Client: The target is Partner of sld5 from Anaeramoeba ignava: MNTEIGVELLKELQRTTEQLPKYDQSLVQKVIEETNRKQEQLHEMVKQKKYEDTISKTKLHILNYMIERNEQILTSYHLERGKKLIEMRWDFGSVIPNQIRENITQNEESFHHEYCQILEDYMNSLDLDLTQDHQPPSNDLYIEVRVLKDYGQIFIDGGQSIVELKKNSRLFLRRVDAENLIREGVLEHIISN

The starting minibinder is: MSKKKKKKKSKKKKKKLFKKFKKKLWRAGYRFLVGEFGDNLDPSFEKRFLKNLDKFLKFLVPF

Predicted starting complex, target first:
Amino acid sequence: MNTEIGVELLKELQRTTEQLPKYDQSLVQKVIEETNRKQEQLHEMVKQKKYEDTISKTKLHILNYMIERNEQILTSYHLERGKKLIEMRWDFGSVIPNQIRENITQNEESFHHEYCQILEDYMNSLDLDLTQDHQPPSNDLYIEVRVLKDYGQIFIDGGQSIVELKKNSRLFLRRVDAENLIREGVLEHIISN
Amino acid sequence: MSKKKKKKKSKKKKKKLFKKFKKKLWRAGYRFLVGEFGDNLDPSFEKRFLKNLDKFLKFLVPF
Repeated sequence: MNTEIGVELLKELQRTTEQLPKYDQSLVQKVIEETNRKQEQLHEMVKQKKYEDTISKTKLHILNYMIERNEQILTSYHLERGKKLIEMRWDFGSVIPNQIRENITQNEESFHHEYCQILEDYMNSLDLDLTQDHQPPSNDLYIEVRVLKDYGQIFIDGGQSIVELKKNSRLFLRRVDAENLIREGVLEHIISN
Repeated sequence: MSKKKKKKKSKKKKKKLFKKFKKKLWRAGYRFLVGEFGDNLDPSFEKRFLKNLDKFLKFLVPF
């Protein structure tokens, strides 16, 4: 099997996984409305006892399948977004970056806050901080670098993100992601005067 | 020597705290999903949604 296809798929998936995209209220509402219409159709068929012949049984089965599929889509969409919010607590602490805050709902922000509070209360009860091993080093966490030559895409943040290194670009990278490339002459650390 | 008894008491206390912690997380996850779907939930959807919430609880406890 062609291994380069698998690598390309992995790169595309990782390219979009770091940032939580804007919540698509319009699409969510449409799926809810479609699901509700299908539920009404199902209830009407049962009320009129249209379930005894083979064709009607098949229609009922298809309607139920479509309802269940839409409900799974809605649940999975929201739970996957919830997982990313939880991962932010473990990766970056309890503060939501401003650019992410623009992309989440008030309900999602409340969930993240509640999760952080429950976790902190639990850790205090055990006199432990279970997140210390996941936090990056405190000093010089992010540095500004200039890209000295085209290098292509690299993995950062422990392989969770992909960034393109284009000549003369200026980027903020974690020191641990930049150090080897600075040593190799690919990046230059920009020191503020 | 009370080393064994103290260790058993400490282990029992930690189990109780963890159970309470998981219950709070389950309630938080429930409020989260209800907040997204609220008044539009059909009773049959609630049963399926609760099943997925139990799976989500396993993710909420990363240890």

Consultant: All structures and binding effects here are computed predictions, not measurements.

Client: Does E36L/F45Q/N52S/F59Y reduce the binder's predicted affinity?

Consultant: No, it leaves it about as is, so the baseline stays. In helix 2, L36 gives up hydrogen bonds to target Y23, T105 and N107, but removes a negative charge near target E108, so the effects may cancel. In helix 3, Q45 still meets target E71, while S52 and Y59 make less contact.

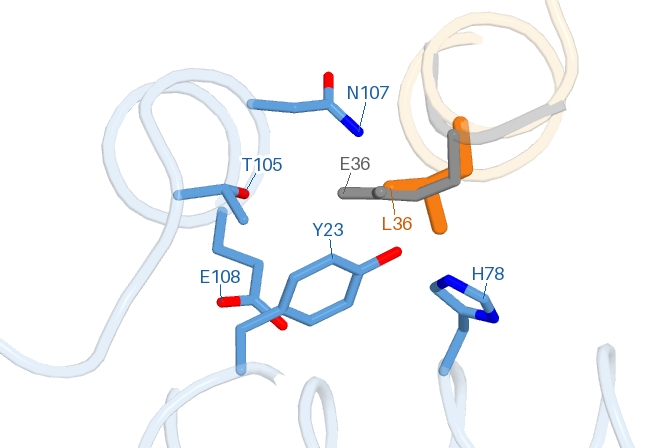
E36L beside target Y23, H78, N107 and E108, with the old side chain gray, the new orange and target residues blue. Dashes in these pictures mark polar contacts in a single prediction; the text follows the consensus of the predictions, so the two can differ.

Client: What is the expected affinity change for K6L/K7S/F32Y/L60M?

Consultant: An increase, making this the baseline. Y32 in helix 2 keeps the ring packing and adds hydrogen bonds to the target backbone at H78 and G82. M60 in helix 3 reaches target F111 as well as I86 and Y115. L6 and S7 make no lasting contact. A snugger fit may help, but no single mutation can be credited.

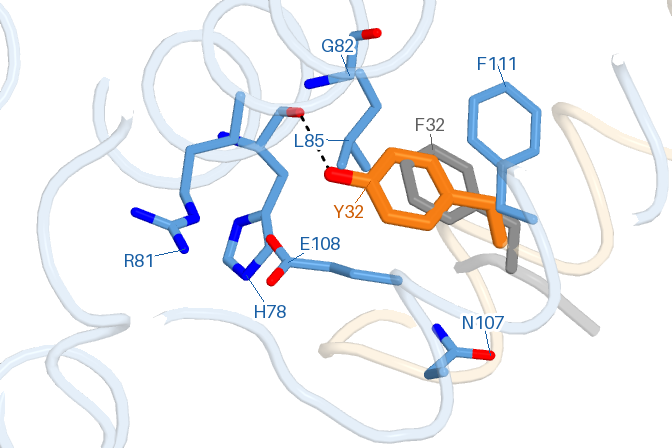
F32Y among target H78, G82, E108 and F111.

Client: Characterise the predicted binding outcome of L25M/G35Y/P62S/F63Q.

Consultant: Impaired binding, so we keep the baseline. In the binder's tail, S62 leaves target W90, and Q63 retains W90 but loses L119 and Y122. Polar side chains probably cover this hydrophobic patch poorly. In helix 2, M25 adds target L119, while Y35 only grazes N107.

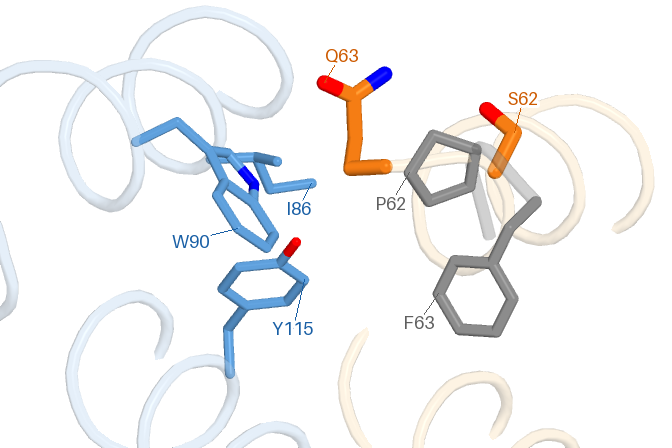
F63Q and P62S near target I86, W90 and Y115, with the old binder laid onto the new pose.

Client: Does S10A/L25H/A28Y/L33F lower the modelled affinity?

Consultant: Yes, sharply, and it is dropped. No reliable pose emerges, so only the old contacts offer clues. L25 lay against target Y115 and I118, A28 against F111 and E114, and L33 against L79. A polar histidine or bulkier rings may disrupt this face of helix 2. A10 also cannot make the serine's hydrogen bond to target D133.

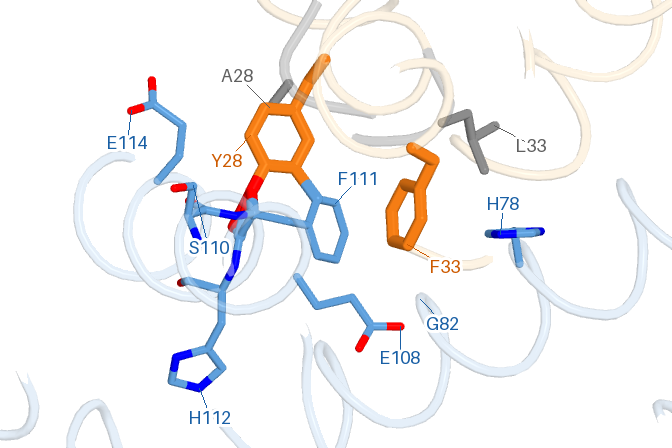
L33F and A28Y near target H78, F111 and E114.

Client: What affinity change is expected for L6N/L17Q/D42Y?

Consultant: None to speak of, so the baseline stands. Y42, in the loop before helix 3, hydrogen-bonds to target Q39 and E71. However, Q17 loosens helix 2's contact with target S125, and neighbouring loop contacts disappear, perhaps offsetting the gain. N6 stays off the interface.

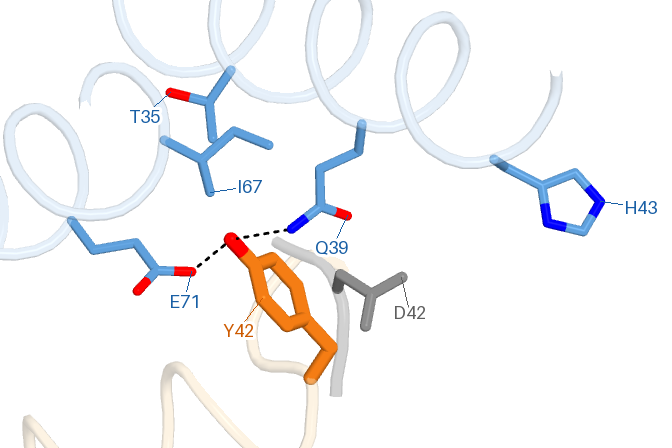
D42Y beside target Q39 and E71.

Client: How would you characterise predicted binding for E36P/R48A/K55E/F59V?

Consultant: Improved, and this becomes the baseline. P36 touches target H78 and removes the charge near E108, at the cost of hydrogen bonds. In helix 3, A48 gives up a salt bridge to target E68, V59 keeps K83 and I86, and E55 has no steady partner. Relieved repulsion could contribute, but the earlier design with L36 gained nothing, so the contacts don't settle the cause.

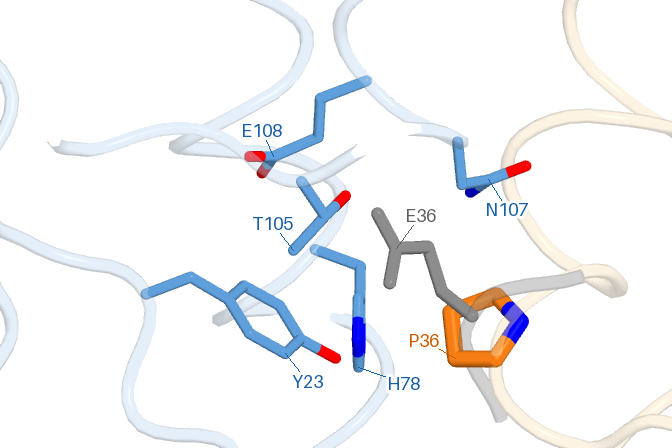
E36P near target Y23, H78, N107 and E108.

Client: Does L17M/L33F/F37A/F63Q reduce the predicted affinity?

Consultant: Yes, and the baseline holds. M17 adds target D129, and F33 adds G82 and F111. But A37, ending helix 2, abandons target I32 and L74, and Q63 leaves W90 and Y122. Losing two aromatic anchors probably outweighs the additions.

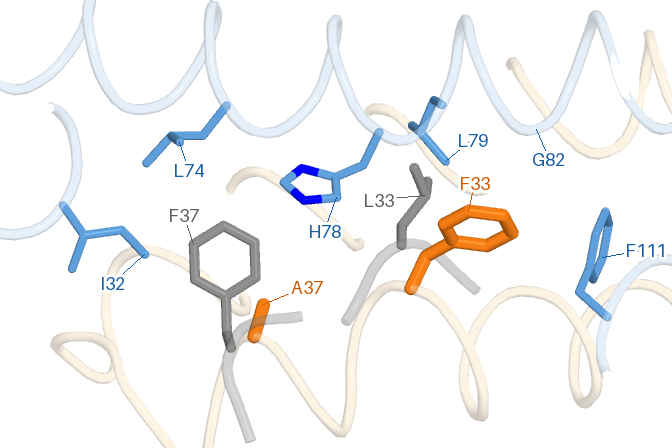
L33F and F37A with target I32, L74, H78, L79 and F111.

Client: What is the expected affinity change for L17V/L33N/F45L/A48E?

Consultant: A large decrease, with no trustworthy pose, so it is discarded. N33 puts a polar group where leucine met target H78 and L79, and E48 brings negative charge near target E68 and E71. Both are plausible causes. V17 and L45 also shrink side chains that touched the target.

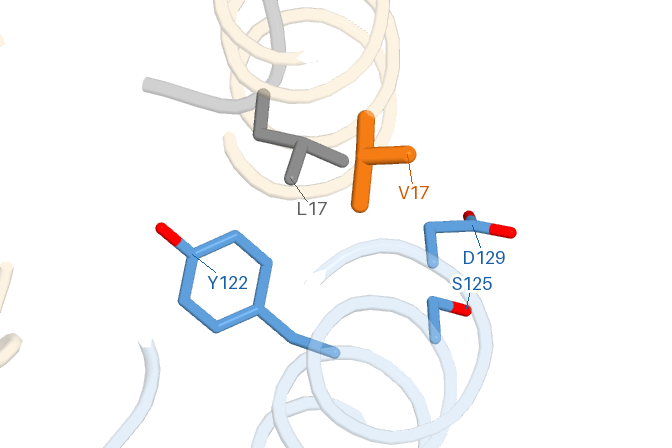
L17V near target Y122, S125 and D129.

Client: Characterise the modelled outcome of K13Q/D42T/F45Q.

Consultant: Improved binding, giving a new baseline. T42 removes a negative charge near target E71. Q45 trades the ring's packing for hydrogen bonds to target E71 and T75, and binder N40 gains contacts with target I32 and N36. Q13 lets go of target D129. Neutral polar groups seem to suit this edge, although Q45 brought no net gain in its earlier combination.

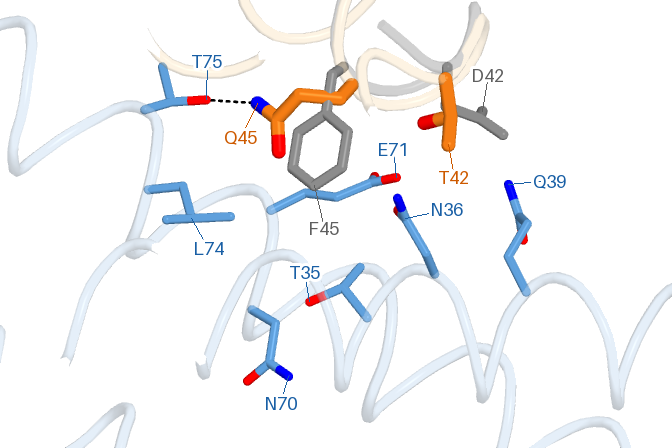
F45Q and D42T near target N36, Q39, E71 and T75.

Client: Is L25H/L33Q/Q45H/F63K predicted to reduce affinity?

Consultant: Yes, greatly, so the baseline stays. H25 still meets target Y115 and I118, but Q33 merely brushes H78 and L79, and K63 leaves the W90 patch. H45 swaps a hydrogen bond to target T75 for one to N36. Making three hydrophobic positions polar is the likeliest problem.

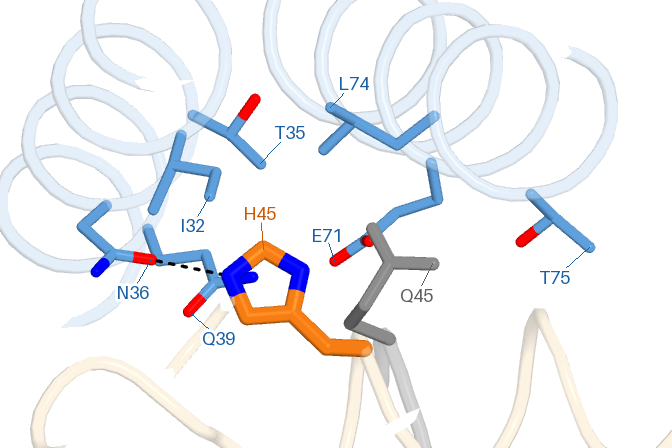
Q45H among target T35, N36, E71 and T75.

Client: What affinity change do you expect for K5Q/Y32W/F56Y?

Consultant: A large decrease, and it is set aside. W32 loses the hydrogen bonds to target H78, G82 and N107, along with contact at L85. Y56 in helix 3 brings a hydroxyl into the nonpolar site around target L79, G82 and F111. Both rings sit against that glycine, where extra bulk may fit badly. Q5 makes no steady contact.

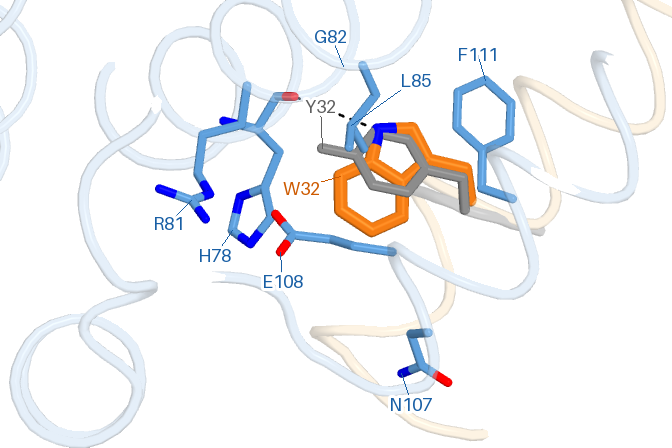
Y32W among target H78, G82, L85, N107 and F111.

Client: Characterise the predicted binding of K5M/K9E/F37N/F63D.

Consultant: Severely impaired, so we keep the baseline. E9 loses target L126, N37 loses I32 and L74, and D63 loses W90, L119 and Y122, while M5 stays clear. Small polar replacements probably leave hydrophobic patches uncovered at both ends of the interface.

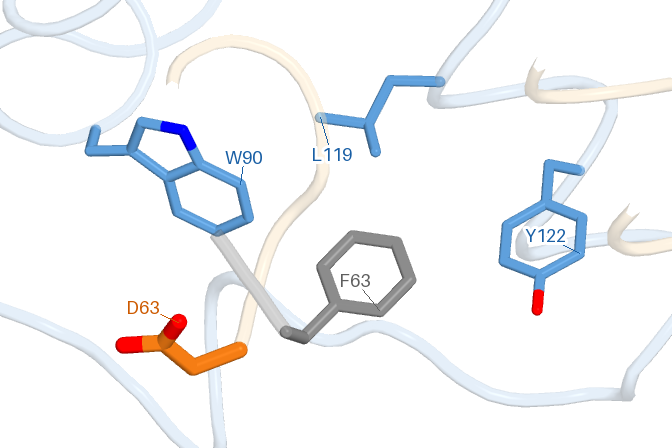
F63D near target W90, L119 and Y122.

Client: Does L17Y/R31V/F37M/S44K weaken the modelled binding?

Consultant: Yes, and it is not kept. V31 in helix 2 forfeits the salt bridge to target E114, and M37 loses I32 and hardly reaches L74. Y17 adds target Y122, and K44 trades a hydrogen bond to E71 for a salt bridge to E68, apparently too little to compensate.

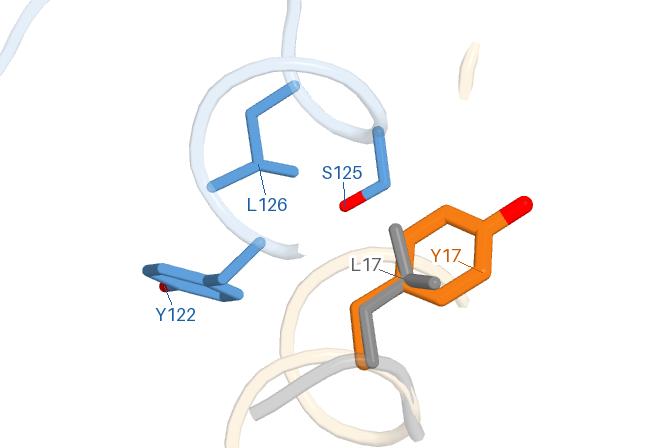
L17Y beside target Y122, S125 and L126.

Client: What is the expected affinity change for A28K/L33V/N52D/F56L?

Consultant: A steep decrease, so the baseline stands, and no dependable pose is found. K28 may crowd target F111. Binder residues 33, 52 and 56 all touched target L79, so shrinking two and charging the third could undo that cluster.

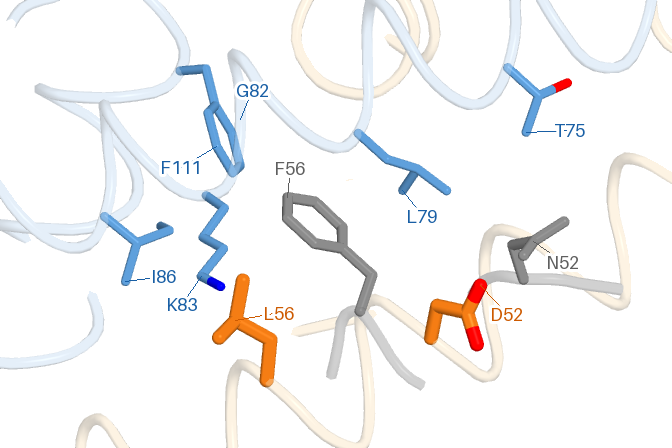
F56L and N52D near target T75, L79 and F111, with the variant laid onto the earlier design's pose.

Client: Characterise the predicted outcome of K9L/L17I/F56L/K58D.

Consultant: Impaired binding, and the baseline stays. L9 keeps target L126, I17 adds Y122 and L126, and D58 has no steady partner. L56 retains the ring's neighbours and adds target K83, yet binder A28, L33 and F37 each lose a contact. Leucine may support the central packing less well than phenylalanine.

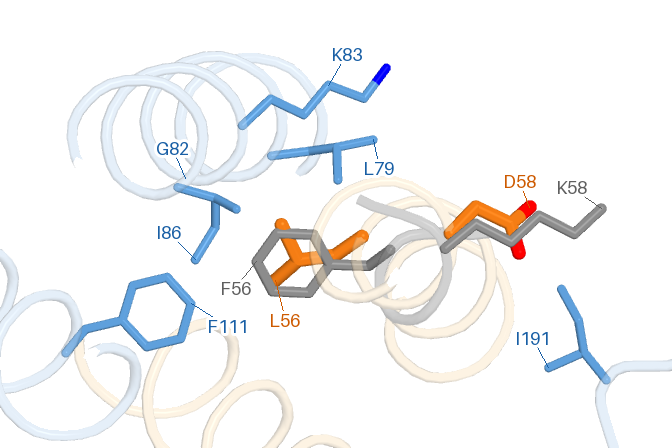
F56L and K58D with target L79, G82, K83 and F111, the old binder laid onto the new pose.

Client: Does L6Y/Y32F/D39P/F49V reduce the predicted affinity?

Consultant: No, it leaves it much the same, so the baseline is unchanged. F32 loses the hydroxyl's hydrogen bonds but keeps its packing on target H78, G82, L85 and F111, suggesting that the ring matters more. V49 in helix 3 only skims target T75, and binder Y6 and P39 make no lasting contact.

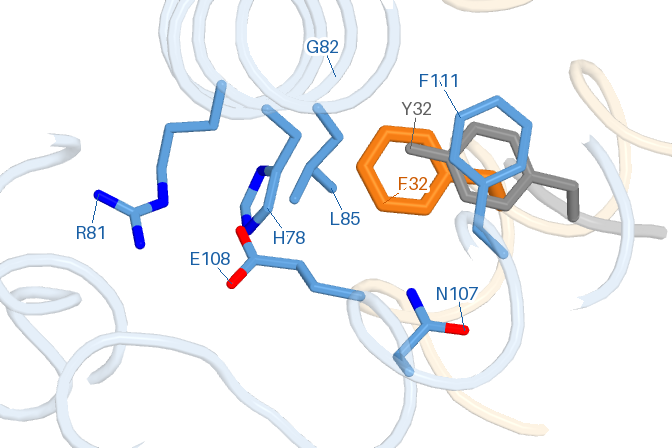
Y32F among target H78, G82, L85 and F111.

Client: What affinity change is expected for A28L/F37L/M60A/P62E?

Consultant: A large decrease, so it is dropped. A60 loses target F111 and scarcely reaches I86 and Y115, E62 leaves W90, and L37 loses I32. L28 touches more, adding target Y115 and I118, but may be too bulky. Thinner hydrophobic packing is a likely cause.

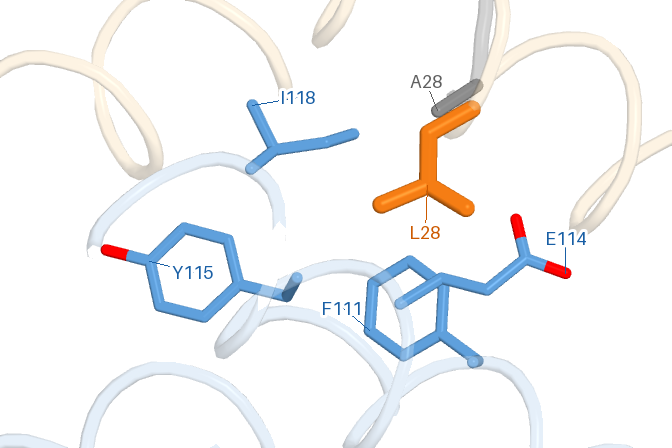
A28L near target F111, E114, Y115 and I118, with the old binder laid onto the new pose.

Client: Characterise the modelled binding of K5Y/K9F/Q45N/F56L.

Consultant: Impaired, with a shifted pose, so the baseline remains. The shorter N45 loses its hydrogen bonds to target E71 and T75 and rests on E68. L56 keeps its neighbours, but binder A28 again loses target F111. F9 moves from target L126 to D129, and Y5 grazes Q132. The two shorter side chains may seat helix 3 less well.

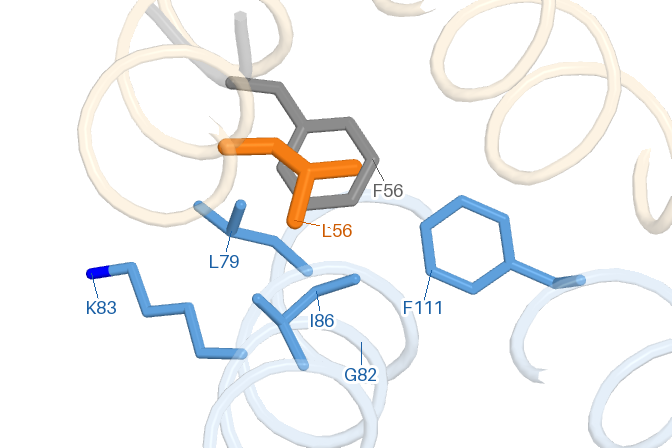
F56L among target L79, G82, K83, I86 and F111.

Client: Which design is best overall?

Consultant: The one combining K6L/K7S/F32Y/L60M, E36P/R48A/K55E/F59V and K13Q/D42T/F45Q. It has a confidently modelled interface and is predicted to bind far better than the start: MSKKKLSKKSKKQKKKLFKKFKKKLWRAGYRYLVGPFGDNLTPSQEKAFLKNLDEFLKVMVPF

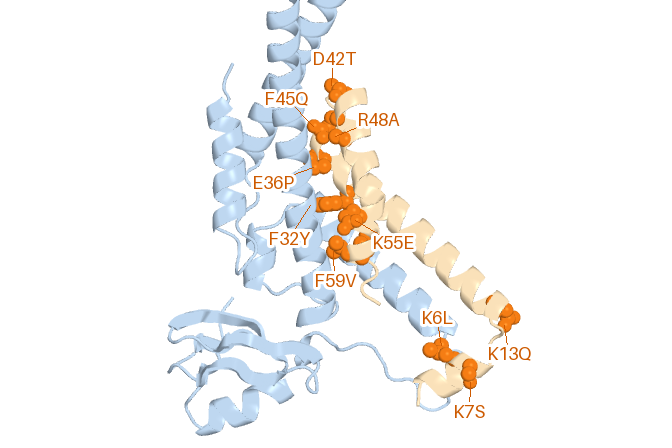
The final complex, with the target pale blue, the binder pale orange and side chains that differ from the start as orange spheres.

Client: What does this target want from a binder?

Consultant: The predictions favor a hydrophobic face built from helices 2 and 3, though mutations came in groups, so each preference is an inference. At the centre, binder position 32 suits tyrosine or phenylalanine against target H78, G82 and F111, supported by L33 and F56 on target L79. Binder F21, L25 and M60 cover target Y115, I118 and I86 between them, with a small A28 beside target F111 and R31 paired with target E114.

At one end, binder F37 covers target I32 and L74. At the other, binder P62 and F63 cover target W90. Near the target's acidic E71 and E108, the favored designs have uncharged residues at binder positions 36, 42 and 45, with glutamine at 45 supplying hydrogen bonds.

The predictions argue against polar replacements at binder positions 25, 33, 37, 62 and 63, bulk at 28, tryptophan at 32, and smaller side chains at 37, 56 and 60.